The starting design is a 93-residue minibinder that lays its sheet and a neighboring loop against a MarR family transcriptional regulator from Clostridiaceae.

Target: MGKREKMQDAGENILGMTILMHSKFVNFHTISKTCEVPQSYVRVLFILKKFREMTMSEMAKIMVISKPNLTPVIDRLILDGYVERKPGPKDRRKLVISLTDAGRAYLEEVEQKVKGHTADKLESLSEEDLTDLKNASQKIIEIIRKLK

Starting binder: GFEEVERILEDHTSEVLEDDPDEEITVRARLVFEDDEGLVIYAVVYRRDGDDEEKIFLLGFQFDEEEIENPDLTLADLVRRRLKNGDHDVIFQ

The predicted pose of the binder on its target:
């Protein structure tokens, strides 16, 4: 089997694995149901944890949502005290959104519930399957870290 | 890359969703399957990003069986609502 065929096979497996991890393991829909909050809420909170702050336009691009449709989500998060909107440090004409202290605390609660839900999914596996999962995932991580 | 994603998804999809012309977004639902927890749809979404650049996303939408069996809503209606509200996952870009 040539290198191009190996690349093709690996790519198909990676895509299939990504879809399976999403459908069977953890995704924002699962988080939304477990925490009883809108999926868009948790998406915004997790993005702001990673990037600290950004404009509305930047957030809309990351979420793959229109800016007019993002506005009510952000407005609701501001009303609930989890997000704040302020003029940007580099350009005061641009509004920047970021987490409040309450938003960070709330996200920690969400993360704990997700951690528990993830552990519950793993309980359905046998000890042999858990060992295989550990070994296979470690190998995948080692290889992926070689990517530039 | 995305060409292989589109090929795999095209084998399973039967529906084309309408664009939002103001946002230059085209949505196609490509993979529909059901598991113990409901129906999952994966859609390839095309979006212009800046001057003539086109970005392709793989989005995931999950629905409970009760949502799917609602006779007042088509599958396209359900996906459109989730996309509009930001209630979807970005799987790949």
């Amino acid at each position: 089997m040539g290198k191009r065929e190996k690349m093709q096979d690996a790519g198909e497996n990676i895509l299939g694995m990504t879809i399976l991890m999403h459908s069977k393991f953890v995704n924002f829909h699962t988080i939304s149901k477990t925490c009883e909050v809108p999926q868009s809420y948790v998406r915004v909170l997790f993005i702001l944890k990673k990037f600290r702050e950004m404009t509305m336009s930047e957030m809309a691009k990351i979420m793959v949502i229109s800016k007019p449709n993002l506005t009510p989500v952000i407005d609701r998060l501001i009303l609930d005290g989890y997000v704040e909107r302020k003029p940007g440090p580099k350009d005061r004409r641009k509004l920047v959104i970021s987490l409040t202290d309450a938003g960070r605390a709330y996200l920690e609660e969400v993360e704990q519930k997700v951690k528990g839900h993830t552990a519950d999914k793993l309980e359905s596996l046998s000890e042999e399957d858990l060992t295989d999962l550990k070994n296979a995932s470690q190998k995948i991580i080692e290889i992926i870290r070689k990517l530039k | 890359g995305f060409e292989e994603v589109e090929r795999i998804l095209e084998d399973h999809t039967s529906e084309v969703l309408e664009d939002d012309p103001d946002e230059e977004i085209t949505v196609r639902a490509r993979l529909v399957f059901e598991d113990d927890e409901g129906l999952v749809i994966y859609a390839v979404v095309y979006r212009r990003d800046g001057d003539d650049e086109e970005k392709i996303f793989l989005l995931g939408f999950q629905f409970d069986e009760e949502e799917i069996e609602n006779p007042d809503l088509t599958l396209a209606d359900l996906v459109r609502r989730r996309l509009k509200n930001g209630d979807h996952d970005v799987i790949f870009q």

The binder's Tyr42 and Leu58 rest on target Ile19, while its Phe57 and Leu59 cover target Val64. Binder residues Gly86 to Asp89 add hydrogen bonds, with target His22, Gln39 and Arg43 among their partners. All structures and binding effects here are a prediction model's plausible guesses, not measurements. Each step modifies the best binder so far, called the reference.

The first step changes Arg82 to Ile in the third helix, where the arginine grazes target His29. Against the start, this is predicted to make a far better binder, and it becomes the reference. Ile82 has no steady target contact, but the pose shifts: binder His12 and Val16 reach the target's Val64 loop, while binder Asp49 loses its salt bridge to target Lys61. The gain probably comes from this repositioning.

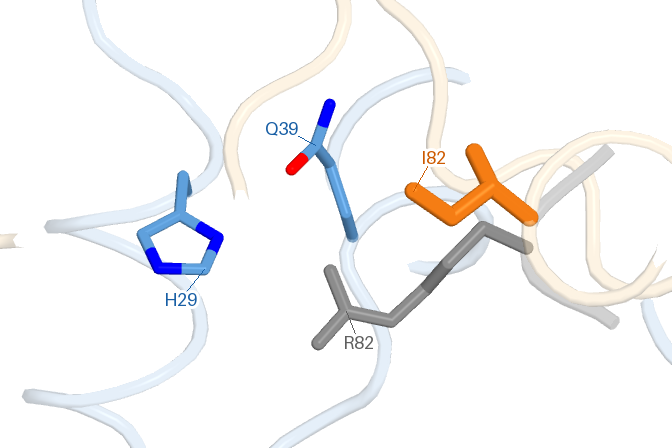
Arg82 to Ile, with the old side chain gray, the new one orange, and target His29 and Gln39 blue. These views use one predicted model apiece and draw its polar contacts as dashes; a bond that most other predictions lack is treated as absent in the text.

His88 to Phe replaces a loop side chain that hydrogen-bonds to the backbone of target Met63 and Val64. The variant is expected to bind about as well, so the reference stays. Phenylalanine leans on target Val64 and Ile65, perhaps making up for the lost bonds.

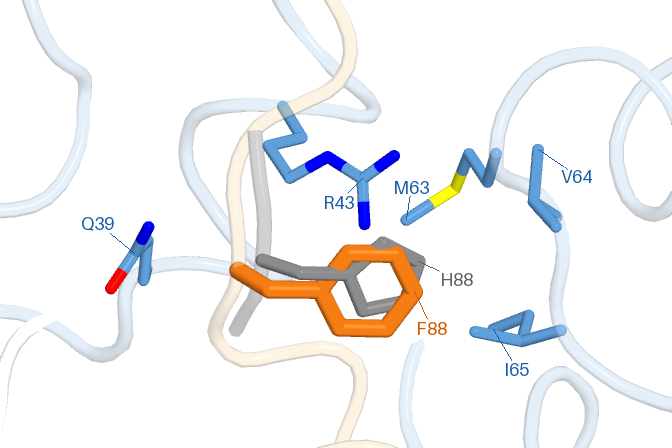
His88 to Phe, with target Gln39, Arg43, Met63, Val64 and Ile65.

Next come Val40 to Tyr, Asp64 to Arg and Gly86 to Lys. Val40 brushes target Ile19, Asp64 bonds to target His29 and Lys33, and Gly86's backbone bonds to target Arg43. The trio is predicted to weaken binding sharply. Tyr40 and Lys86 find new packing, but the old polar links disappear, which may outweigh it.

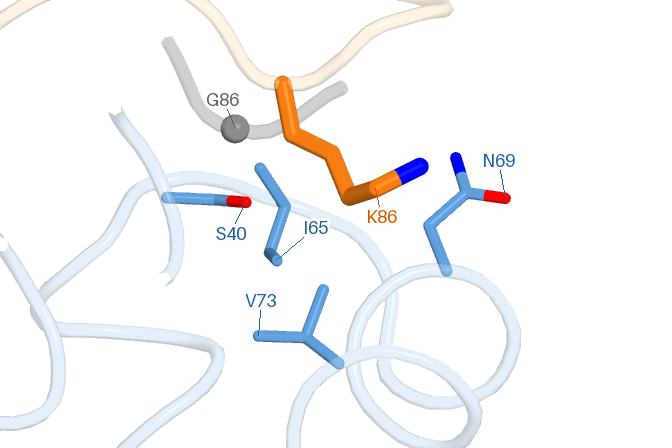
Gly86 to Lys, with target Ser40, Ile65, Asn69 and Val73.

His12 to Tyr and Gln62 to Tyr now accompany His88 to Phe. Both histidines bond to target Val64's backbone, and Gln62 touches target His29. Binding is expected to be weaker than the reference's. Both tyrosines keep their partners, but binder Leu17 leaves target Lys61. Since Phe88 alone is predicted to be neutral, suspicion falls on the tyrosines or the combination.

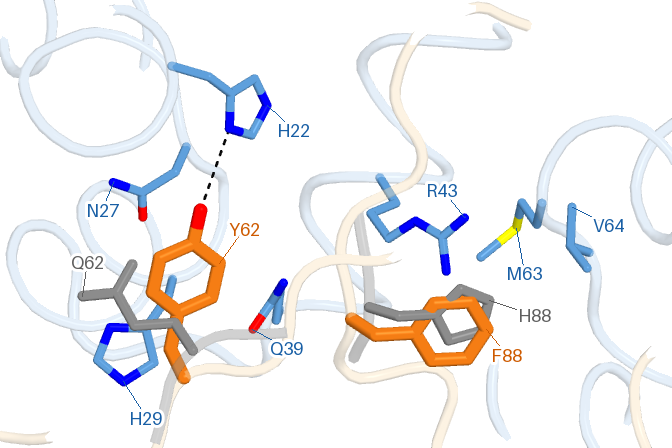
His88 to Phe and Gln62 to Tyr, with target residues including Asn27, His29, Arg43 and Val64.

Phe57 to Met alters a third-strand residue lying against target Val64. It is predicted to leave binding essentially unchanged and is not kept. Methionine reaches the same valine, suggesting that a ring is optional here.

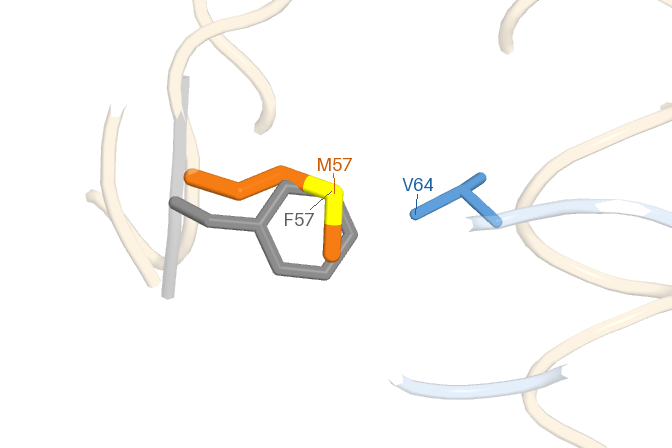
Phe57 to Met beside target Val64.

On the same strand, Gly60 to Ala adds a methyl group where there is no steady target contact. This variant is predicted to bind better, and it becomes the reference. Alanine only skims target His22, so it may help by steadying the strand, being less flexible than glycine.

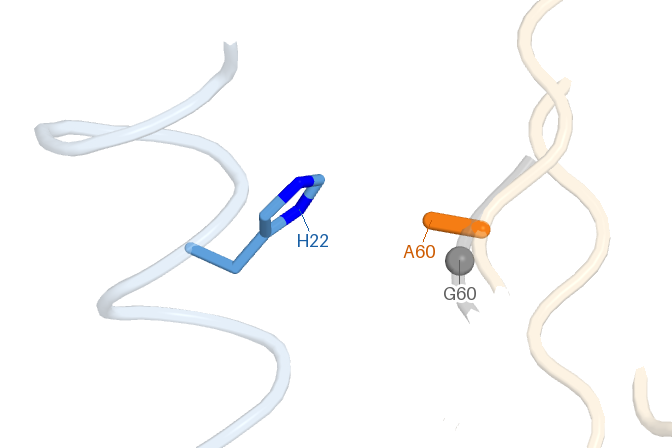
Gly60 to Ala beside target His22.

Ala43 to Ser, Asp49 to Pro and Ile82 to Lys change a strand, a loop and a helix at positions without lasting target contact. Together they are predicted to strengthen binding, and all carry forward. None engages the target directly. However, binder Phe33 and Ile41 replace Tyr42 on target Ile19, and binder Asp19 forms a salt bridge with target Lys61. The benefit looks indirect and cannot be assigned to one substitution.

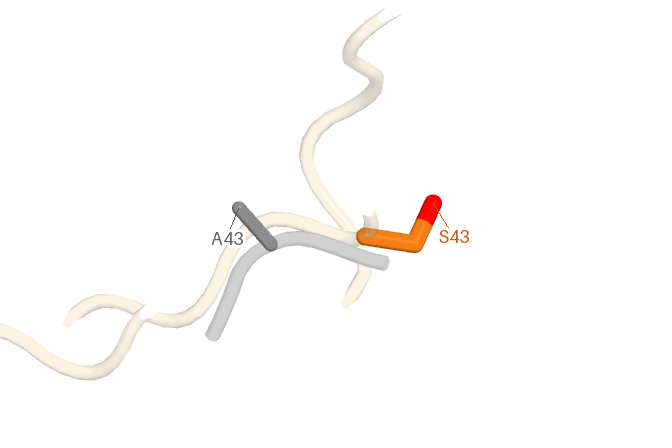
Ala43 to Ser, with no target residue near enough to draw.

The next step combines Ala60 to Leu, Asn85 to Trp and Asp89 to Asn. Ala60 sits by target His22, Asn85's backbone bonds to target Ser40, and Asp89 hydrogen-bonds to target His22, Gln39 and the Phe28 backbone. We'd expect binding to fall below the reference's. Leu60 presses on target His22 and Trp85 keeps the backbone bond, but Asn89 loses the aspartate's hydrogen bonds, a plausible cause.

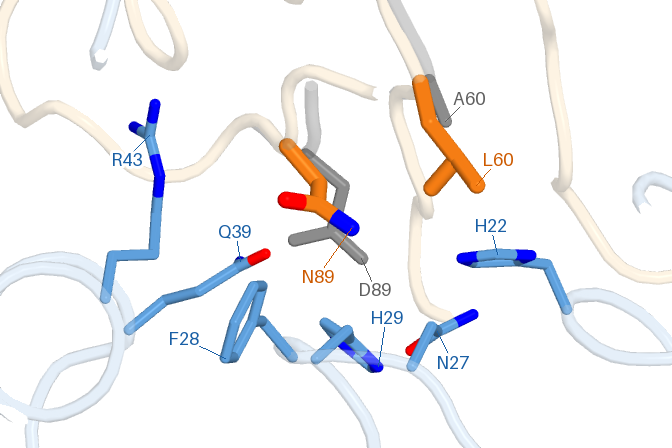
Asp89 to Asn and Ala60 to Leu, with target residues including His22, Phe28 and Gln39.

Asp89 to Ile changes that same hydrogen-bonding residue on the fourth strand by itself. The prediction is a poorer binder. Isoleucine fits against target His22, Asn27 and Phe28, but nonpolar contact apparently cannot replace the polar network.

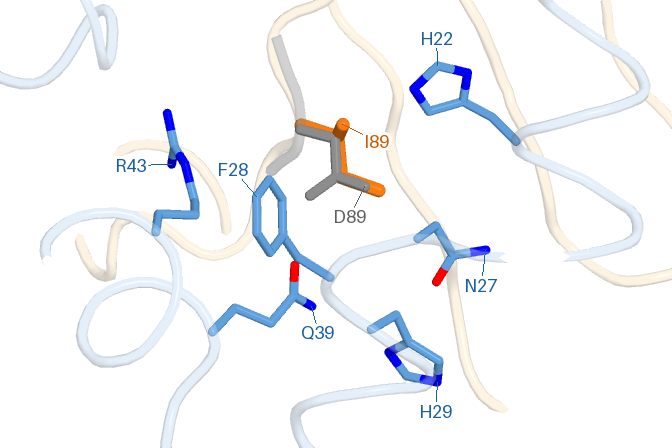
Asp89 to Ile, with target residues including His22, Asn27, Phe28 and Gln39.

Ile41 to Arg, Gly86 to Gln and Asp87 to Leu arrive together. Ile41 rests on target Ile19, Gly86 bonds to target Arg43, and Asp87 lightly touches target Gln39 and Ser40. The variant is expected to bind far worse. The model cannot place it confidently, so its contacts are unknown, though a charge beside the target's nonpolar Ile19 could be costly.

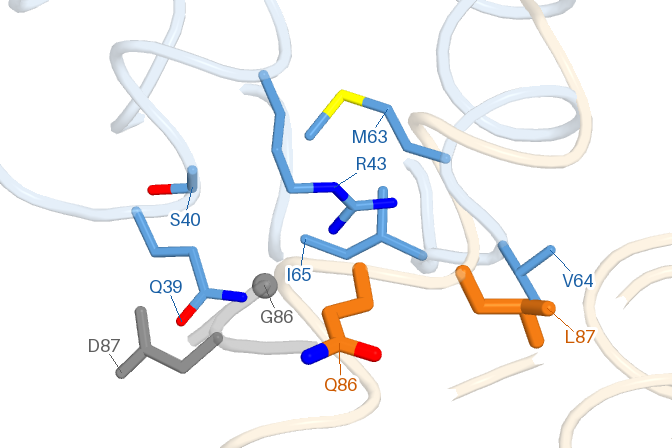
Gly86 to Gln and Asp87 to Leu, overlaid on the reference pose, with target residues including Gln39, Ser40 and Arg43.

His12 to Glu, Leu39 to Gln and His88 to Glu replace both histidines that bond to the target's Val64 loop, plus a leucine touching target Ser23. They are predicted to weaken binding greatly, and no reliable pose emerges. One possibility is that glutamate, unlike histidine, cannot donate hydrogen bonds to backbone carbonyls, and is too charged to pack there as phenylalanine does.

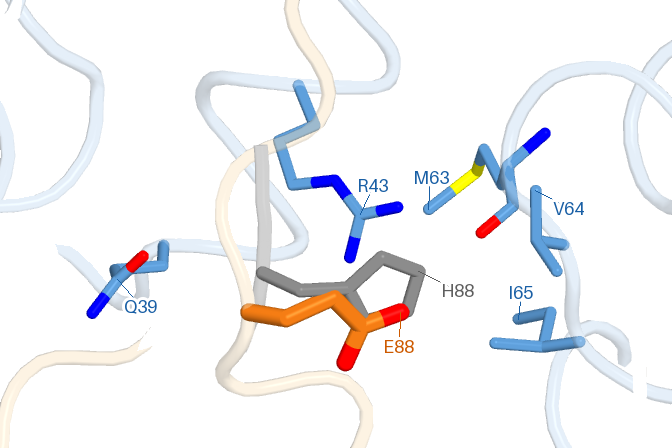
His88 to Glu, with target Gln39, Arg43, Met63, Val64 and Ile65.

Val90 to Phe enlarges a fourth-strand residue nestled against target Met63 and Val64. We'd expect much weaker binding. The ring meets target Arg43 and Ile62 instead, suggesting that it is too large for the valine's niche.

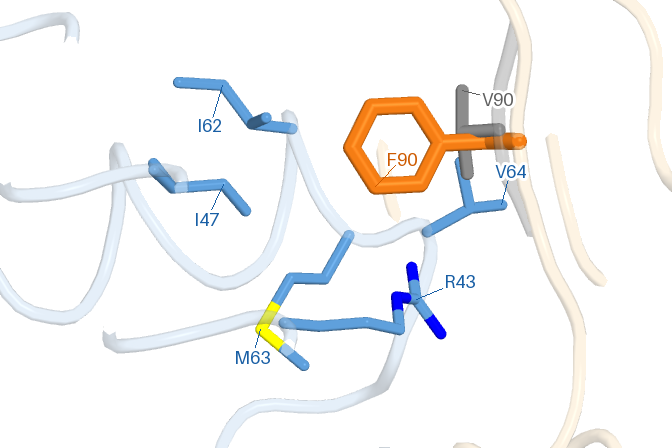
Val90 to Phe, with target Arg43, Ile47, Ile62, Met63 and Val64.

Gln93 to Ala trims the binder's terminal residue, which grazes target Lys61, Ile62 and Val64. Predicted binding is about the same, and the reference stands. Alanine just brushes target Ile62, so the glutamine probably contributes little.

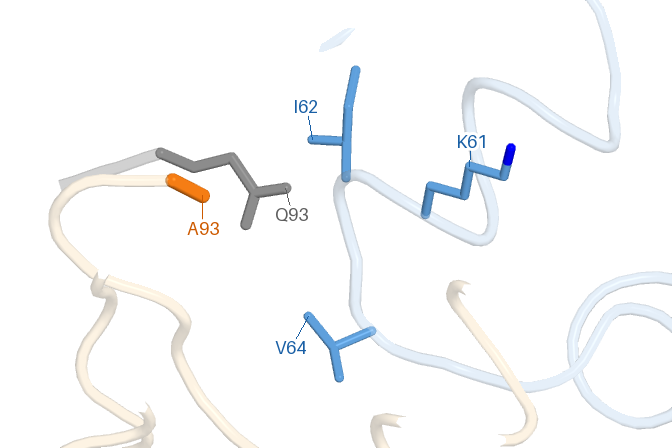
Gln93 to Ala, with target Lys61, Ile62 and Val64.

Val16 to Ile, Gly86 to Tyr and Ile91 to Ser follow. Val16 touches target Val64 and Ile65, Gly86 bonds to target Arg43, and Ile91 covers target His22. Given all three, the binder is expected to bind much worse. Ile16 and Tyr86 spread over more of the target, but the bond from position 86 is gone and Ser91 no longer covers the histidine. Either loss could matter.

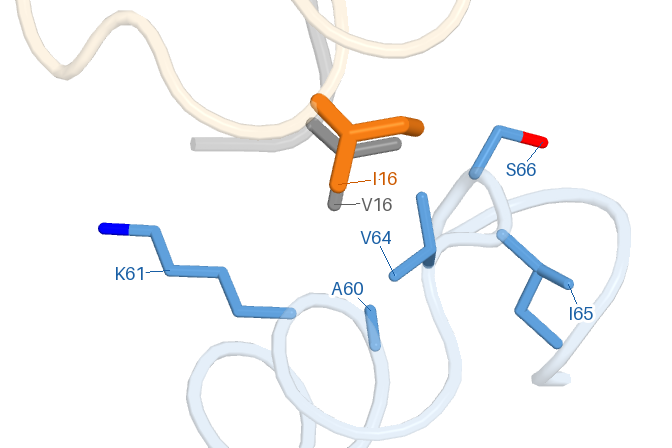
Val16 to Ile, with target Ala60, Lys61, Val64, Ile65 and Ser66.

Asp19 to Glu, His88 to Met and Ile91 to Leu alter the partners of target Lys61, the Val64 loop and His22, respectively. The set is predicted to make little difference and is not adopted. Glu19 keeps the salt bridge, Met88 lies against target Val64, and Leu91 contacts target Thr18 and His22, so each seems an adequate stand-in.

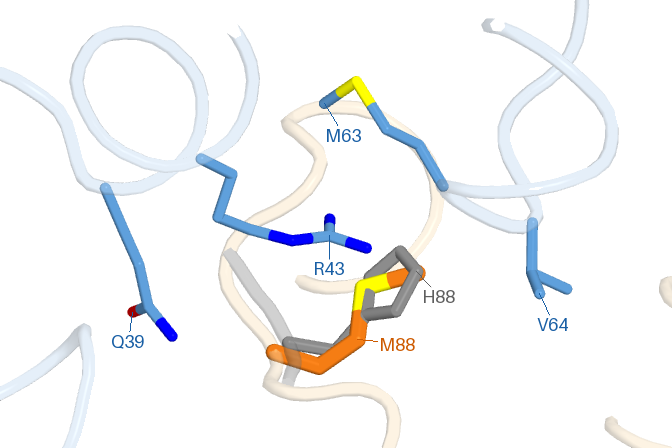
His88 to Met, with target Gln39, Arg43, Met63 and Val64.

Phe33 to Tyr adds a hydroxyl to a first-strand ring resting on target Ile19. We'd expect binding on par with the reference, which stays. Tyrosine keeps the contact, and its hydroxyl appears to find no target partner.

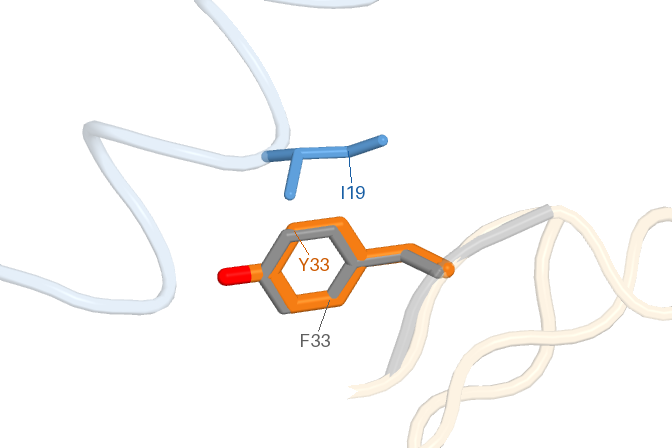
Phe33 to Tyr beside target Ile19.

Leu58 to Ile reshapes a third-strand side chain touching target Leu15. It is predicted to leave a poorer binder. Isoleucine loses that contact, and binder His88 loses its backbone bond to target Gln39. Branching closer to the backbone probably denies isoleucine the leucine's reach.

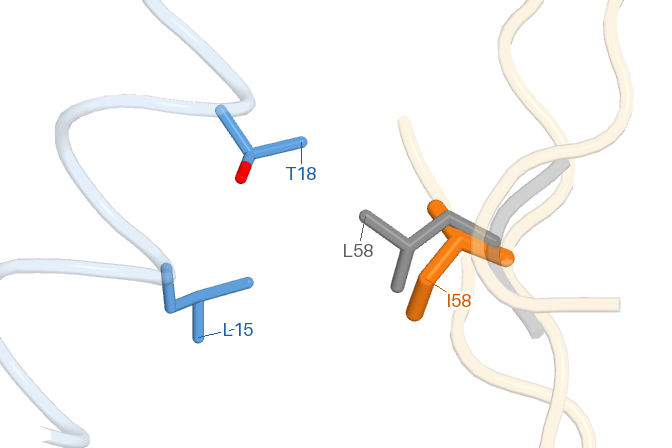
Leu58 to Ile, with target Leu15 and Thr18.

The best design overall is the reference from the seventh step, predicted to bind far better than the start and modelled with a confident interface. Its net substitutions are Ala43 to Ser, Asp49 to Pro, Gly60 to Ala and Arg82 to Lys.

Final binder: GFEEVERILEDHTSEVLEDDPDEEITVRARLVFEDDEGLVIYSVVYRRPGDDEEKIFLLAFQFDEEEIENPDLTLADLVRRKLKNGDHDVIFQ

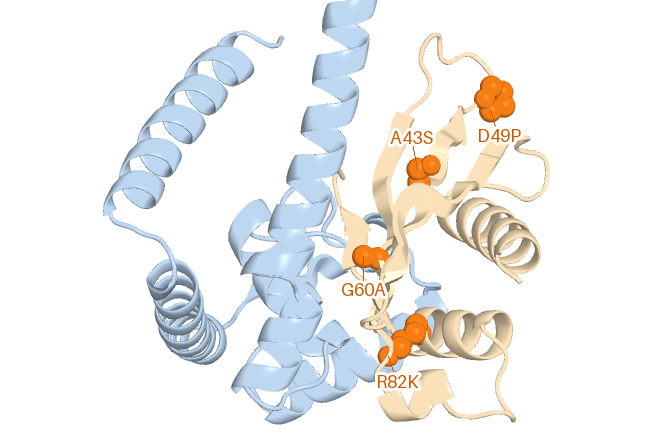
The final complex, with the target pale blue, the binder pale orange, and side chains that differ from the start as orange spheres.

For this target, the predictions favor well-fitted nonpolar side chains on two patches. Binder Val16, Phe57, Leu59 and Val90 surround target Val64, while binder Phe33, Ile41 and Leu58 cover the target helix bearing Leu15 and Ile19. Position 90 prefers compact valine to phenylalanine, and position 58 prefers leucine to its isomer. Methionine at 57 and tyrosine at 33 are tolerated.

Among the binder's polar contacts, the predictions favor aspartate at 89 for its hydrogen bonds, and accept either acidic residue at 19, opposite target Lys61. Position 88 takes histidine, phenylalanine or methionine with its backbone still bonded to target Arg43. Gly86 is safest left alone, and charges at 12, 41 and 88 are best avoided, although those warnings come only from combined substitutions.

Positions with little or no target contact also deserve attention: every predicted gain comes from them, apparently by changing how the binder presents the side chains it already has.